The starting design is a 120-residue nanobody (VHH) that lies across the strands of the KH-like domain of the GTPase Der from Bifidobacterium longum, with its CDR2 reaching toward the domain's N-terminal end.

Target sequence: QRIPTGKLNAFLGKIQAAHPHPLRGGKQPRILFATQASTRPPRFVIFATGFLEHGYRRYIERSLREEFGFEGTPIQISVNIRE

Starting design: QLQLVESGGGLVQPGGSLRLSCEASGFTLSTDGTAWYRQAPGKQRELVAFINDAGETIYADSVKGRFTISRDNAKNTVYLQMNSLRPEDTAIYYCAKYIFRSDGSGYLYWGKGTPVTVSS

The two are predicted to dock like this:
């Protein structure tokens, strides 16, 4: 399964608005954009403004599975931090 | 064994164009994703463009409308067409291939870089 890049980014925007990342040192890490790099297995690359804490990465992963139906499929998420 | 080689950099006047190439050996650029990054002196390395395995692209806001990433799978090569160049585009440009390890973690394998200078 492939999520088109535009759809993925719209969805990630929605889940950030619903549950923003906690502040880290007075700043809020944000997802700038993302893409699904490949499909076997589903692999996602996320570009963010700062470190995403473990709990937030789990929130992203769970949200993707619930919305797009990756139940029982190993999905892989790599986060790249813009410095 | 594994290699990414960038080429096409150089000196260009503002408003000019350059086409960078990144040729891979030892792995296939059409799997997962490939990116161009750049690093100006004294600054952090920043994403310029990304192309995924399906050919979908993402661009940094600073280059949208001016730069185009593309891939030629037969040549195992990724390109960056840079138009309307500005002095602030001056940087070393790096090709980077996304690699996912067996444990699911991902990292970037970096090329050597090709310098681009935009100056009158």
């Amino acid at each position: 399964q492939r999520i088109p890049t535009g759809k993925l980014n719209a969805f990630l925007g929605k889940i950030q608005a619903a549950h923003p990342h906690p502040l880290r040192g007075g700043k809020q890490p944000r997802i700038l954009f993302a893409t699904q790099a490949s499909t076997r297995p589903p692999r996602f690359v996320i570009f963010a403004t700062g470190f995403l804490e473990h709990g937030y990465r789990r929130y992203i992963e769970r949200s993707l599975r619930e919305e797009f139906g990756f139940e029982g499929t190993p999905i892989q998420i790599s986060v790249n931090i813009r410095e | 064994q594994l290699q990414l080689v960038e080429s096409g950099g150089g000196l260009v006047q503002p408003g000019g164009s350059l086409r960078l190439s990144c040729e891979a050996s030892g792995f296939t650029l059409s799997t997962d994703g490939t990116a161009w990054y750049r690093q100006a002196p004294g600054k952090q390395r920043e994403l310029v463009a990304f192309i995924n395995d399906a050919g979908e692209t993402i661009y940094a806001d600073s280059v949208k409308g001016r730069f185009t990433i593309s891939r030629d799978n037969a040549k195992n090569t990724v390109y960056l067409q840079m138009n309307s160049l500005r002095p602030e585009d001056t940087a070393i440009y790096y090709c980077a291939k996304y690699i996912f390890r067996s444990d699911g973690s991902g990292y970037l394998y970096w090329g050597k870089g090709t310098p681009v200078t935009v100056s009158s």

Numbering runs sequentially along each chain and follows no antibody scheme. All structures and binding changes here are computed predictions, and none has been checked by measurement.

In the binder's CDR2, N52 hydrogen-bonds to target T35 and the Q36 backbone, D53 forms a salt bridge with target R2, A54 rests against that arginine, and E56 meets target P4 and T5. Binder L47, F50 and I58 cover a patch made of target F33, T35 and F47. From CDR1, D32 engages target S38 and R43. From CDR3, Y98 and F100 lie on the strands around target V45 and S78, while framework Q44 touches target E83.

Each design is made from, and compared with, the best one so far, called the reference. At first this is the starting design.

Y98F: a worse binder, by prediction. Binder Y98 lies against target V45, S78 and N80 and hydrogen-bonds to S78 and N80. Phenylalanine has no hydroxyl for those bonds and settles against target V45 and F47. In this background, the new nonpolar contact apparently does not repay the lost hold on the S78–N80 strand.

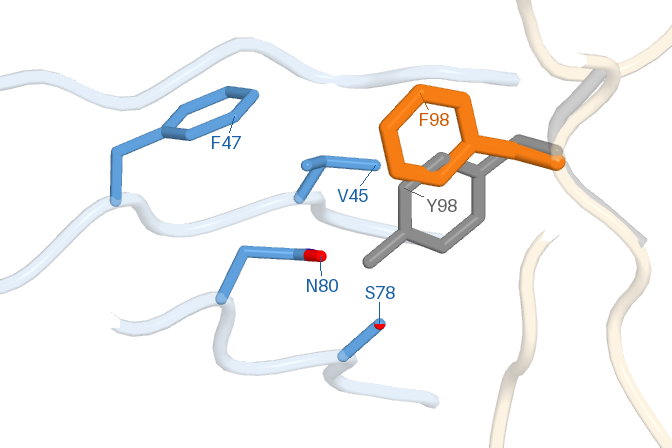
Binder edit Y98F, with the old side chain in gray, the new one in orange and target V45, F47, S78 and N80 in blue. Here and below, any dashes link polar atoms that lie close in one sampled model; the discussion ignores those that don't recur across predictions.

Relative to the reference, G104S is predicted to make the nanobody a poorer binder. This CDR3 glycine only grazes target Q76, and serine adds no more than a brush with I77. Some packing appears elsewhere, but binder Y98 loses its hydrogen bond and packing with target S78, and binder E56 its packing on T5. The side chain may disturb a loop shape that glycine allows.

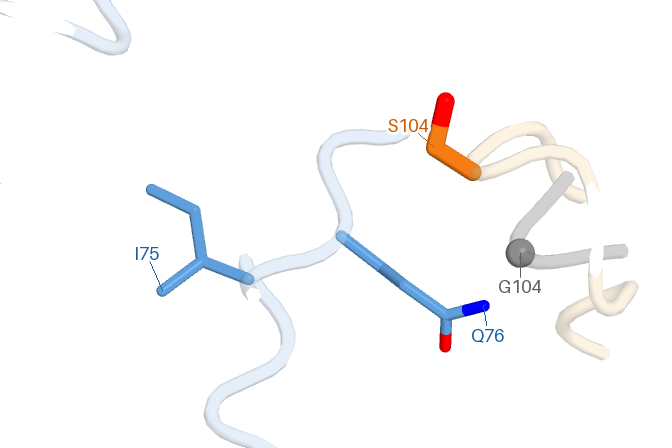
Binder edit G104S beside target I75 and Q76.

The N52G mutant is expected to bind the target far less avidly than the reference. Binder N52 hydrogen-bonds to target T35 and the Q36 backbone and sits against A37. With glycine, the complex cannot be modelled with confidence. Removing the amide and loosening the backbone probably costs CDR2 an anchor on this strand.

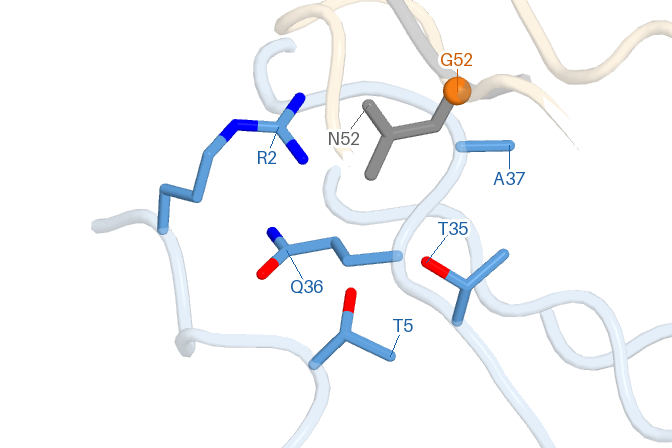
Binder edit N52G with target T35, Q36 and A37.

Consider D53Y, which is predicted to worsen binding greatly. Binder D53 pairs with target R2, makes a backbone-to-backbone hydrogen bond with A37, and fits against A37 and S38. The tyrosine design finds no reliable placement. A neutral ring cannot keep the salt bridge, and its bulk may hinder the close approach of the backbones.

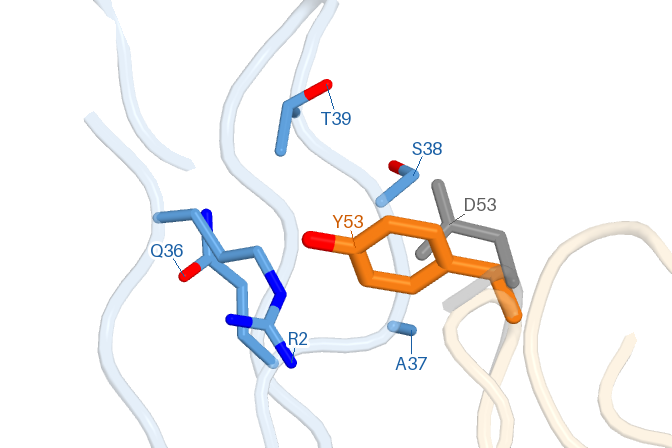
Binder edit D53Y near target R2, A37 and S38.

F100E makes computed binding much weaker. The ring of binder F100 rests on target R43, V45, Q76 and S78, and no trustworthy complex emerges with glutamate. Although target R43 offers an opposite charge, the site seems to need nonpolar cover, and burying a carboxylate beside valine would be costly.

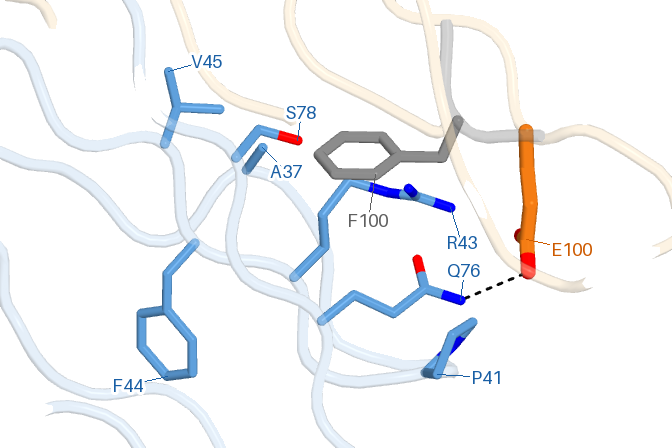
Binder edit F100E among target R43, V45, Q76 and S78.

Predicted binding strength for the E56S variant is far lower than for the reference. Binder E56 lies along target P4 and T5, hydrogen-bonding to both the side chain and the backbone of T5, a helix residue. The serine design has no dependable pose, plausibly because so short a side chain cannot reach these partners.

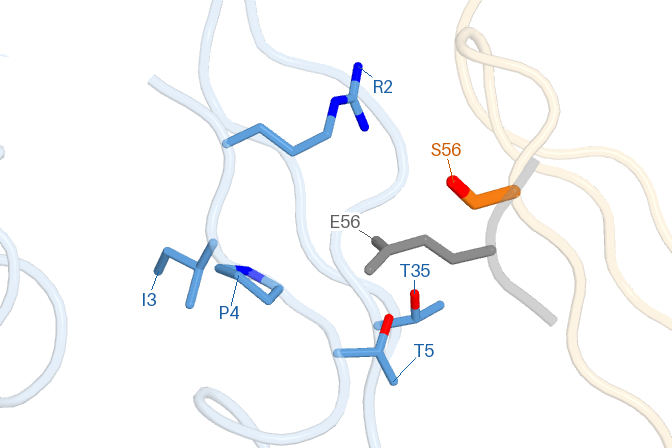
Binder edit E56S next to target P4 and T5.

G106Y: a better binder in the prediction. Glycine at this CDR3 position hardly reaches target S78, whereas tyrosine lies against it and hydrogen-bonds to the V79 backbone. Binder Y37 also gains a hydrogen bond to target N80, and binder F100 a contact with A37. In exchange, binder Y98 gives up its bond to target S78, and binder Q44 and D53 lose some packing. Fuller coverage of the S78–N80 strand likely outweighs these losses. The G106Y design becomes the reference.

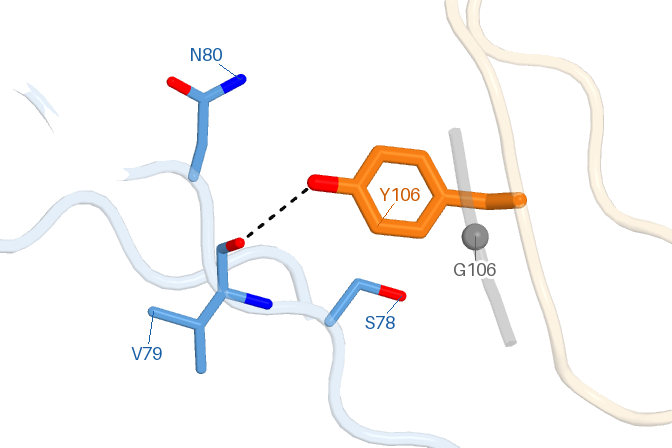
Binder edit G106Y alongside target S78, V79 and N80.

Against this new reference, N52D is predicted to make the nanobody a far poorer binder. The asparagine's bonds to target T35 and the Q36 backbone give way to a complex too uncertain to read. Aspartate is nearly the same size, but it lacks the amide's hydrogen-bond donor and adds a charge next to binder D53. Either difference could be responsible.

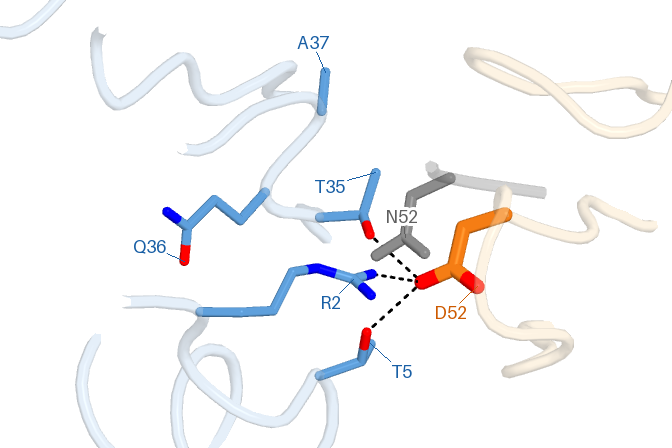
Binder edit N52D with target T35, Q36 and A37.

The Y98N mutant is expected to bind about as well as the reference does. Binder Y98 now touches target V45 and hydrogen-bonds to N80. Asparagine does the same and adds a bond to target S78, with small packing changes elsewhere. With binder Y106 present, a ring at position 98 seems dispensable, but the extra bond brings no clear gain and the edit is not kept.

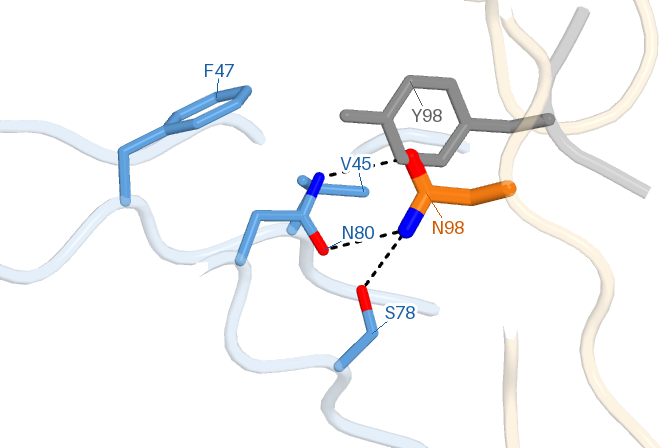
Binder edit Y98N among target V45, F47, S78 and N80.

Consider E56A, which sharply worsens modelled binding. Alanine can make none of the glutamate's side-chain hydrogen bonds to target T5, and the binder is no longer placed convincingly. Together with the serine result, this suggests that the position depends on the reach of glutamate, its carboxylate, or both.

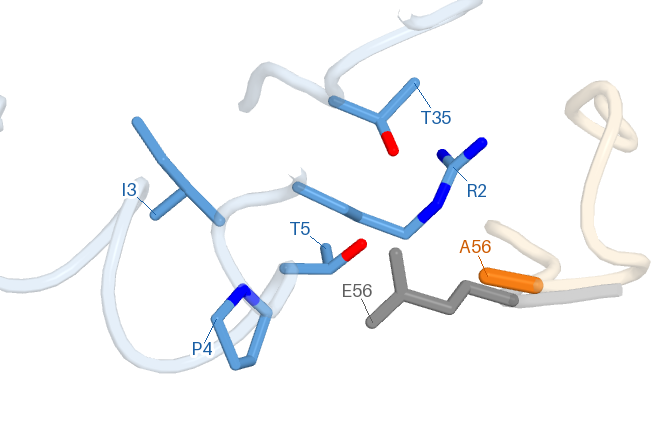
Binder edit E56A next to target P4 and T5.

D53R makes predicted binding far weaker. The aspartate's salt bridge with target R2 becomes impossible, and no credible pose remains to show new contacts. A long, positive side chain facing a target arginine would be expected to turn attraction into repulsion.

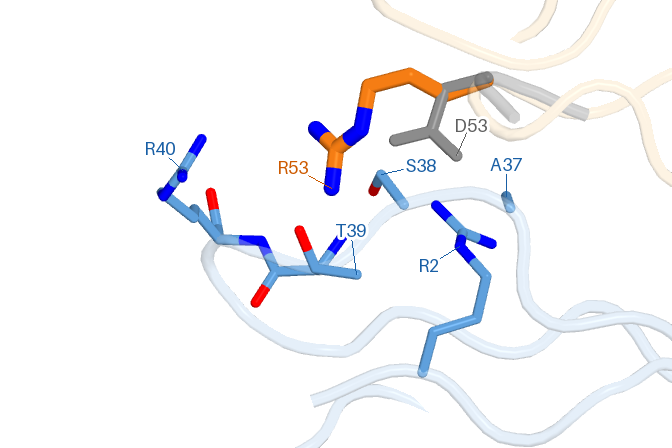
Binder edit D53R, laid onto the earlier design's pose, near target R2, S38 and R40.

Computed binding strength for the D53Y variant, this time built on G106Y, is far lower than for the reference. Again the charge that pairs with target R2 is removed, and again the binder's position is uncertain. The added CDR3 contacts apparently cannot make up for this loss in CDR2.

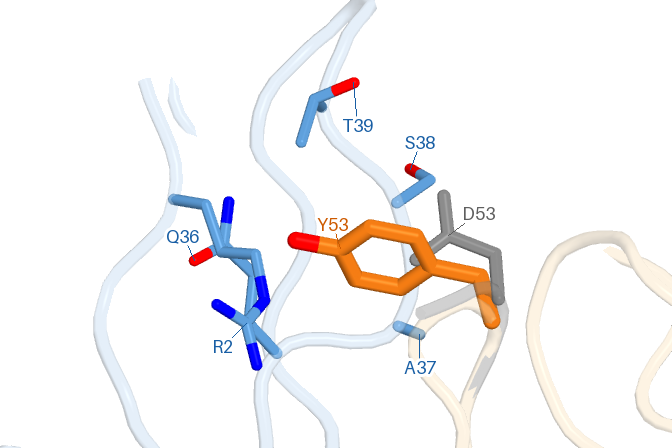
Binder edit D53Y with target R2, A37, S38 and T39.

A54W: a predicted drop in binding. Binder A54 touches only target R2, while tryptophan spreads over R2, Q36, S38 and T39. Yet the salt bridge from binder D53 to R2 disappears, as do the hydrogen bond from binder N52 to target T35 and the packing of binder F50 on target F47. The large ring seems to gain surface by displacing more valuable interactions.

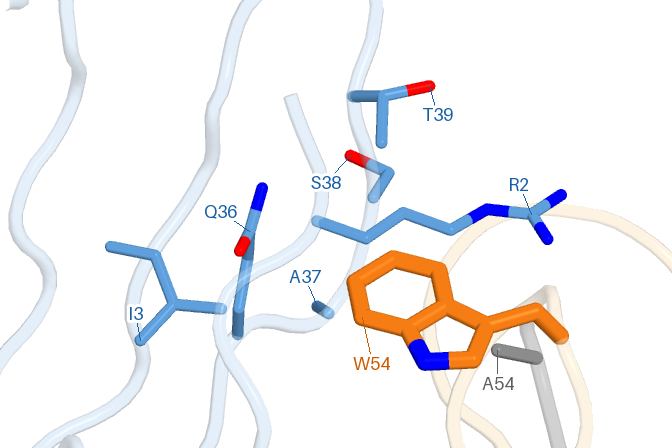
Binder edit A54W against target R2, Q36, S38 and T39.

Relative to the reference, Y98V leaves the nanobody a roughly equivalent binder in the prediction. Valine keeps the contact with target V45 but cannot bond to N80, and binder Y37 lets go of N80 too. Binder D32, Q44 and F50 gain packing while E56 loses some. These shifts may cancel out, and the reference stays as it is.

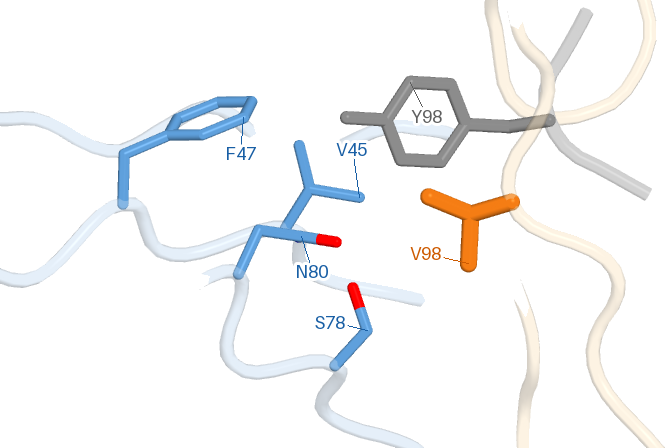
Binder edit Y98V among target V45, F47, S78 and N80.

The Y106S mutant is expected to bind less avidly than the reference. Serine hydrogen-bonds to target S78, but gives up the tyrosine's packing there and its bond to the V79 backbone. The link from binder Y37 to target N80 also goes. Despite some new packing nearby, a hydroxyl on a short side chain appears to be no substitute for one carried on a ring.

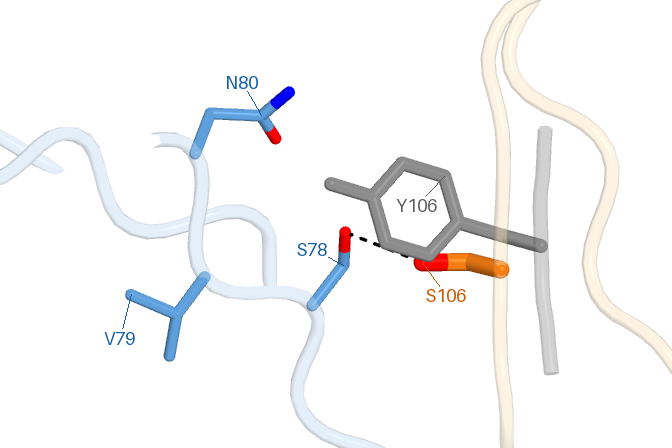
Binder edit Y106S alongside target S78, V79 and N80.

Consider D32N, which is predicted to worsen binding. Asparagine preserves this CDR1 residue's hydrogen bond to target S38 but loses the salt bridge with R43. Since the shape hardly changes, the missing negative charge is the likeliest cause.

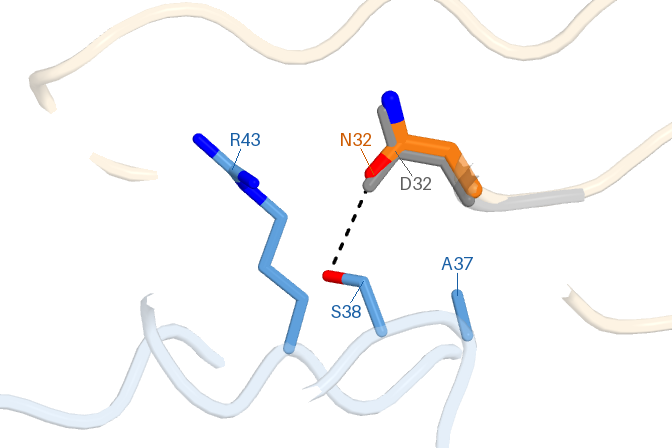
Binder edit D32N beside target A37, S38 and R43.

Y98F, now made alongside G106Y, makes predicted binding stronger. The residue trades its contact with target V45 and its bond to N80 for packing against F47, and binder Q44 regains its contact with target E83. The same edit was unfavorable in the starting design. A plausible reading is that binder Y106 and Y37 now hold the S78–N80 strand, leaving ring 98 free to join the aromatic patch. The G106Y+Y98F design becomes the reference.

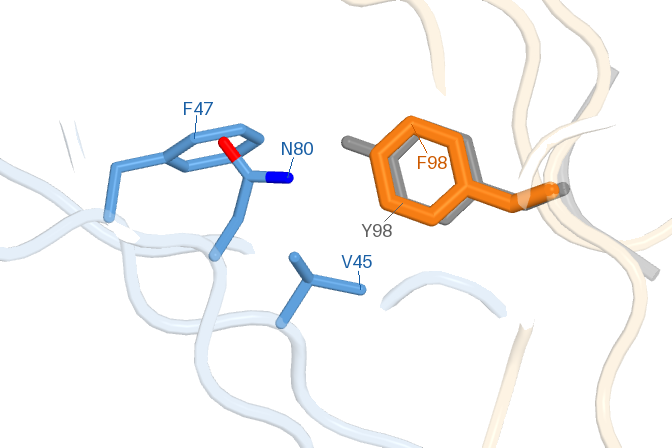
Binder edit Y98F with target V45, F47 and N80.

Modelled binding strength for the N52R variant is far lower than for the reference. The compact amide that bonds to target T35 and the Q36 backbone becomes a long, charged side chain, and no reliable complex is found. Arginine probably cannot reproduce that close geometry any more than glycine or aspartate can.

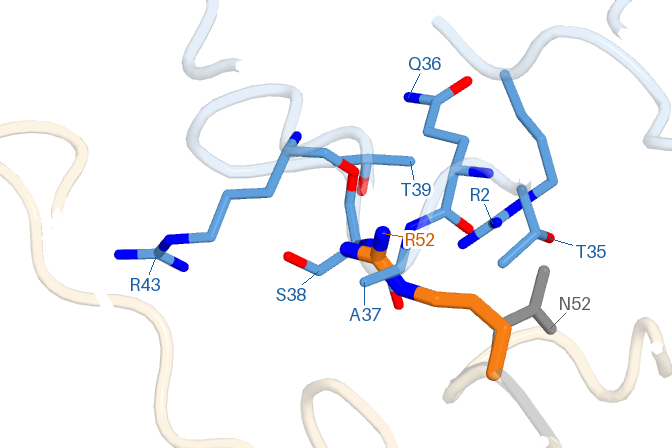
Binder edit N52R, laid onto the earlier design's pose, near target R2, T35, Q36 and A37.

F100M: a worse binder, as computed. Methionine touches target A37, R43 and V45, just as phenylalanine does in the reference, so the contacts do not explain the result. A flat, rigid ring may simply fit this surface better than a flexible chain.

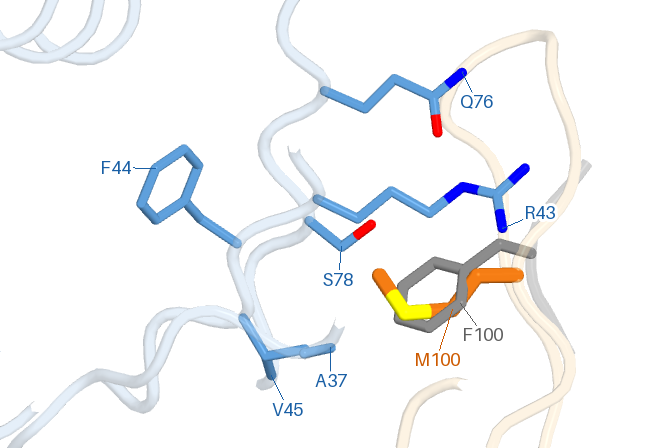
Binder edit F100M among target A37, R43 and V45.

The best design overall is G106Y+Y98F. It is predicted to bind far better than the starting design, and its interface is modelled with moderate confidence.

Final design: QLQLVESGGGLVQPGGSLRLSCEASGFTLSTDGTAWYRQAPGKQRELVAFINDAGETIYADSVKGRFTISRDNAKNTVYLQMNSLRPEDTAIYYCAKFIFRSDGSYYLYWGKGTPVTVSS

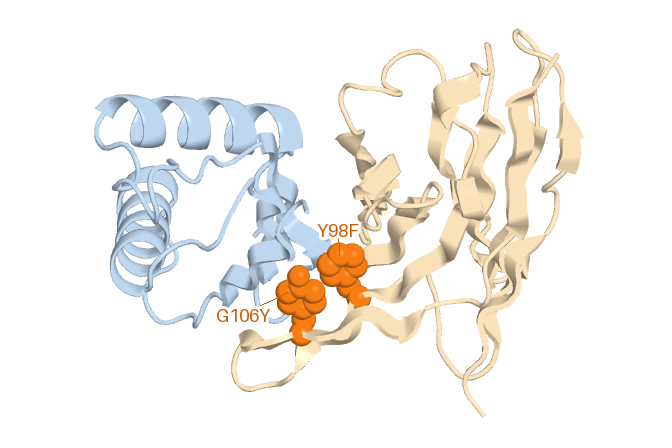
The whole final complex, with the target in pale blue, the binder in pale orange and the side chains from G106Y+Y98F as orange spheres.

Against this target, the predictions favor a binder with closely matched polar side chains in CDR1 and CDR2. That means asparagine at 52 for target T35 and the Q36 backbone, aspartate at 53 for target R2, glutamate at 56 for target T5, and aspartate at 32 for target R43. Positions 52, 53 and 56 look least forgiving, since every replacement tried there brings a large predicted loss.

In CDR3, they favor aromatic rings laid over the target's strands. Binder F100 covers target A37, R43 and V45. In the final model, binder Y106 runs along target S78, V79 and N80 with hydrogen bonds to N80 and the V79 backbone, while binder S102 and G104 make backbone hydrogen bonds with target Q76 and S78. Binder position 98 depends on its neighbors: tyrosine is preferred to phenylalanine while 106 is glycine, but with Y106 present, asparagine and valine are tolerated and phenylalanine does best. Binder L47, F50 and I58 cover the target's F33–F47 aromatic pair and nearby T35, though no edit tests them.

The predictions argue against removing or reversing the binder's acidic charges, altering the amide at 52, replacing the rings at 100 and 106, and adding bulk at 54 or 104. Extra contact is not favored when it comes at the expense of the polar anchors in CDR2.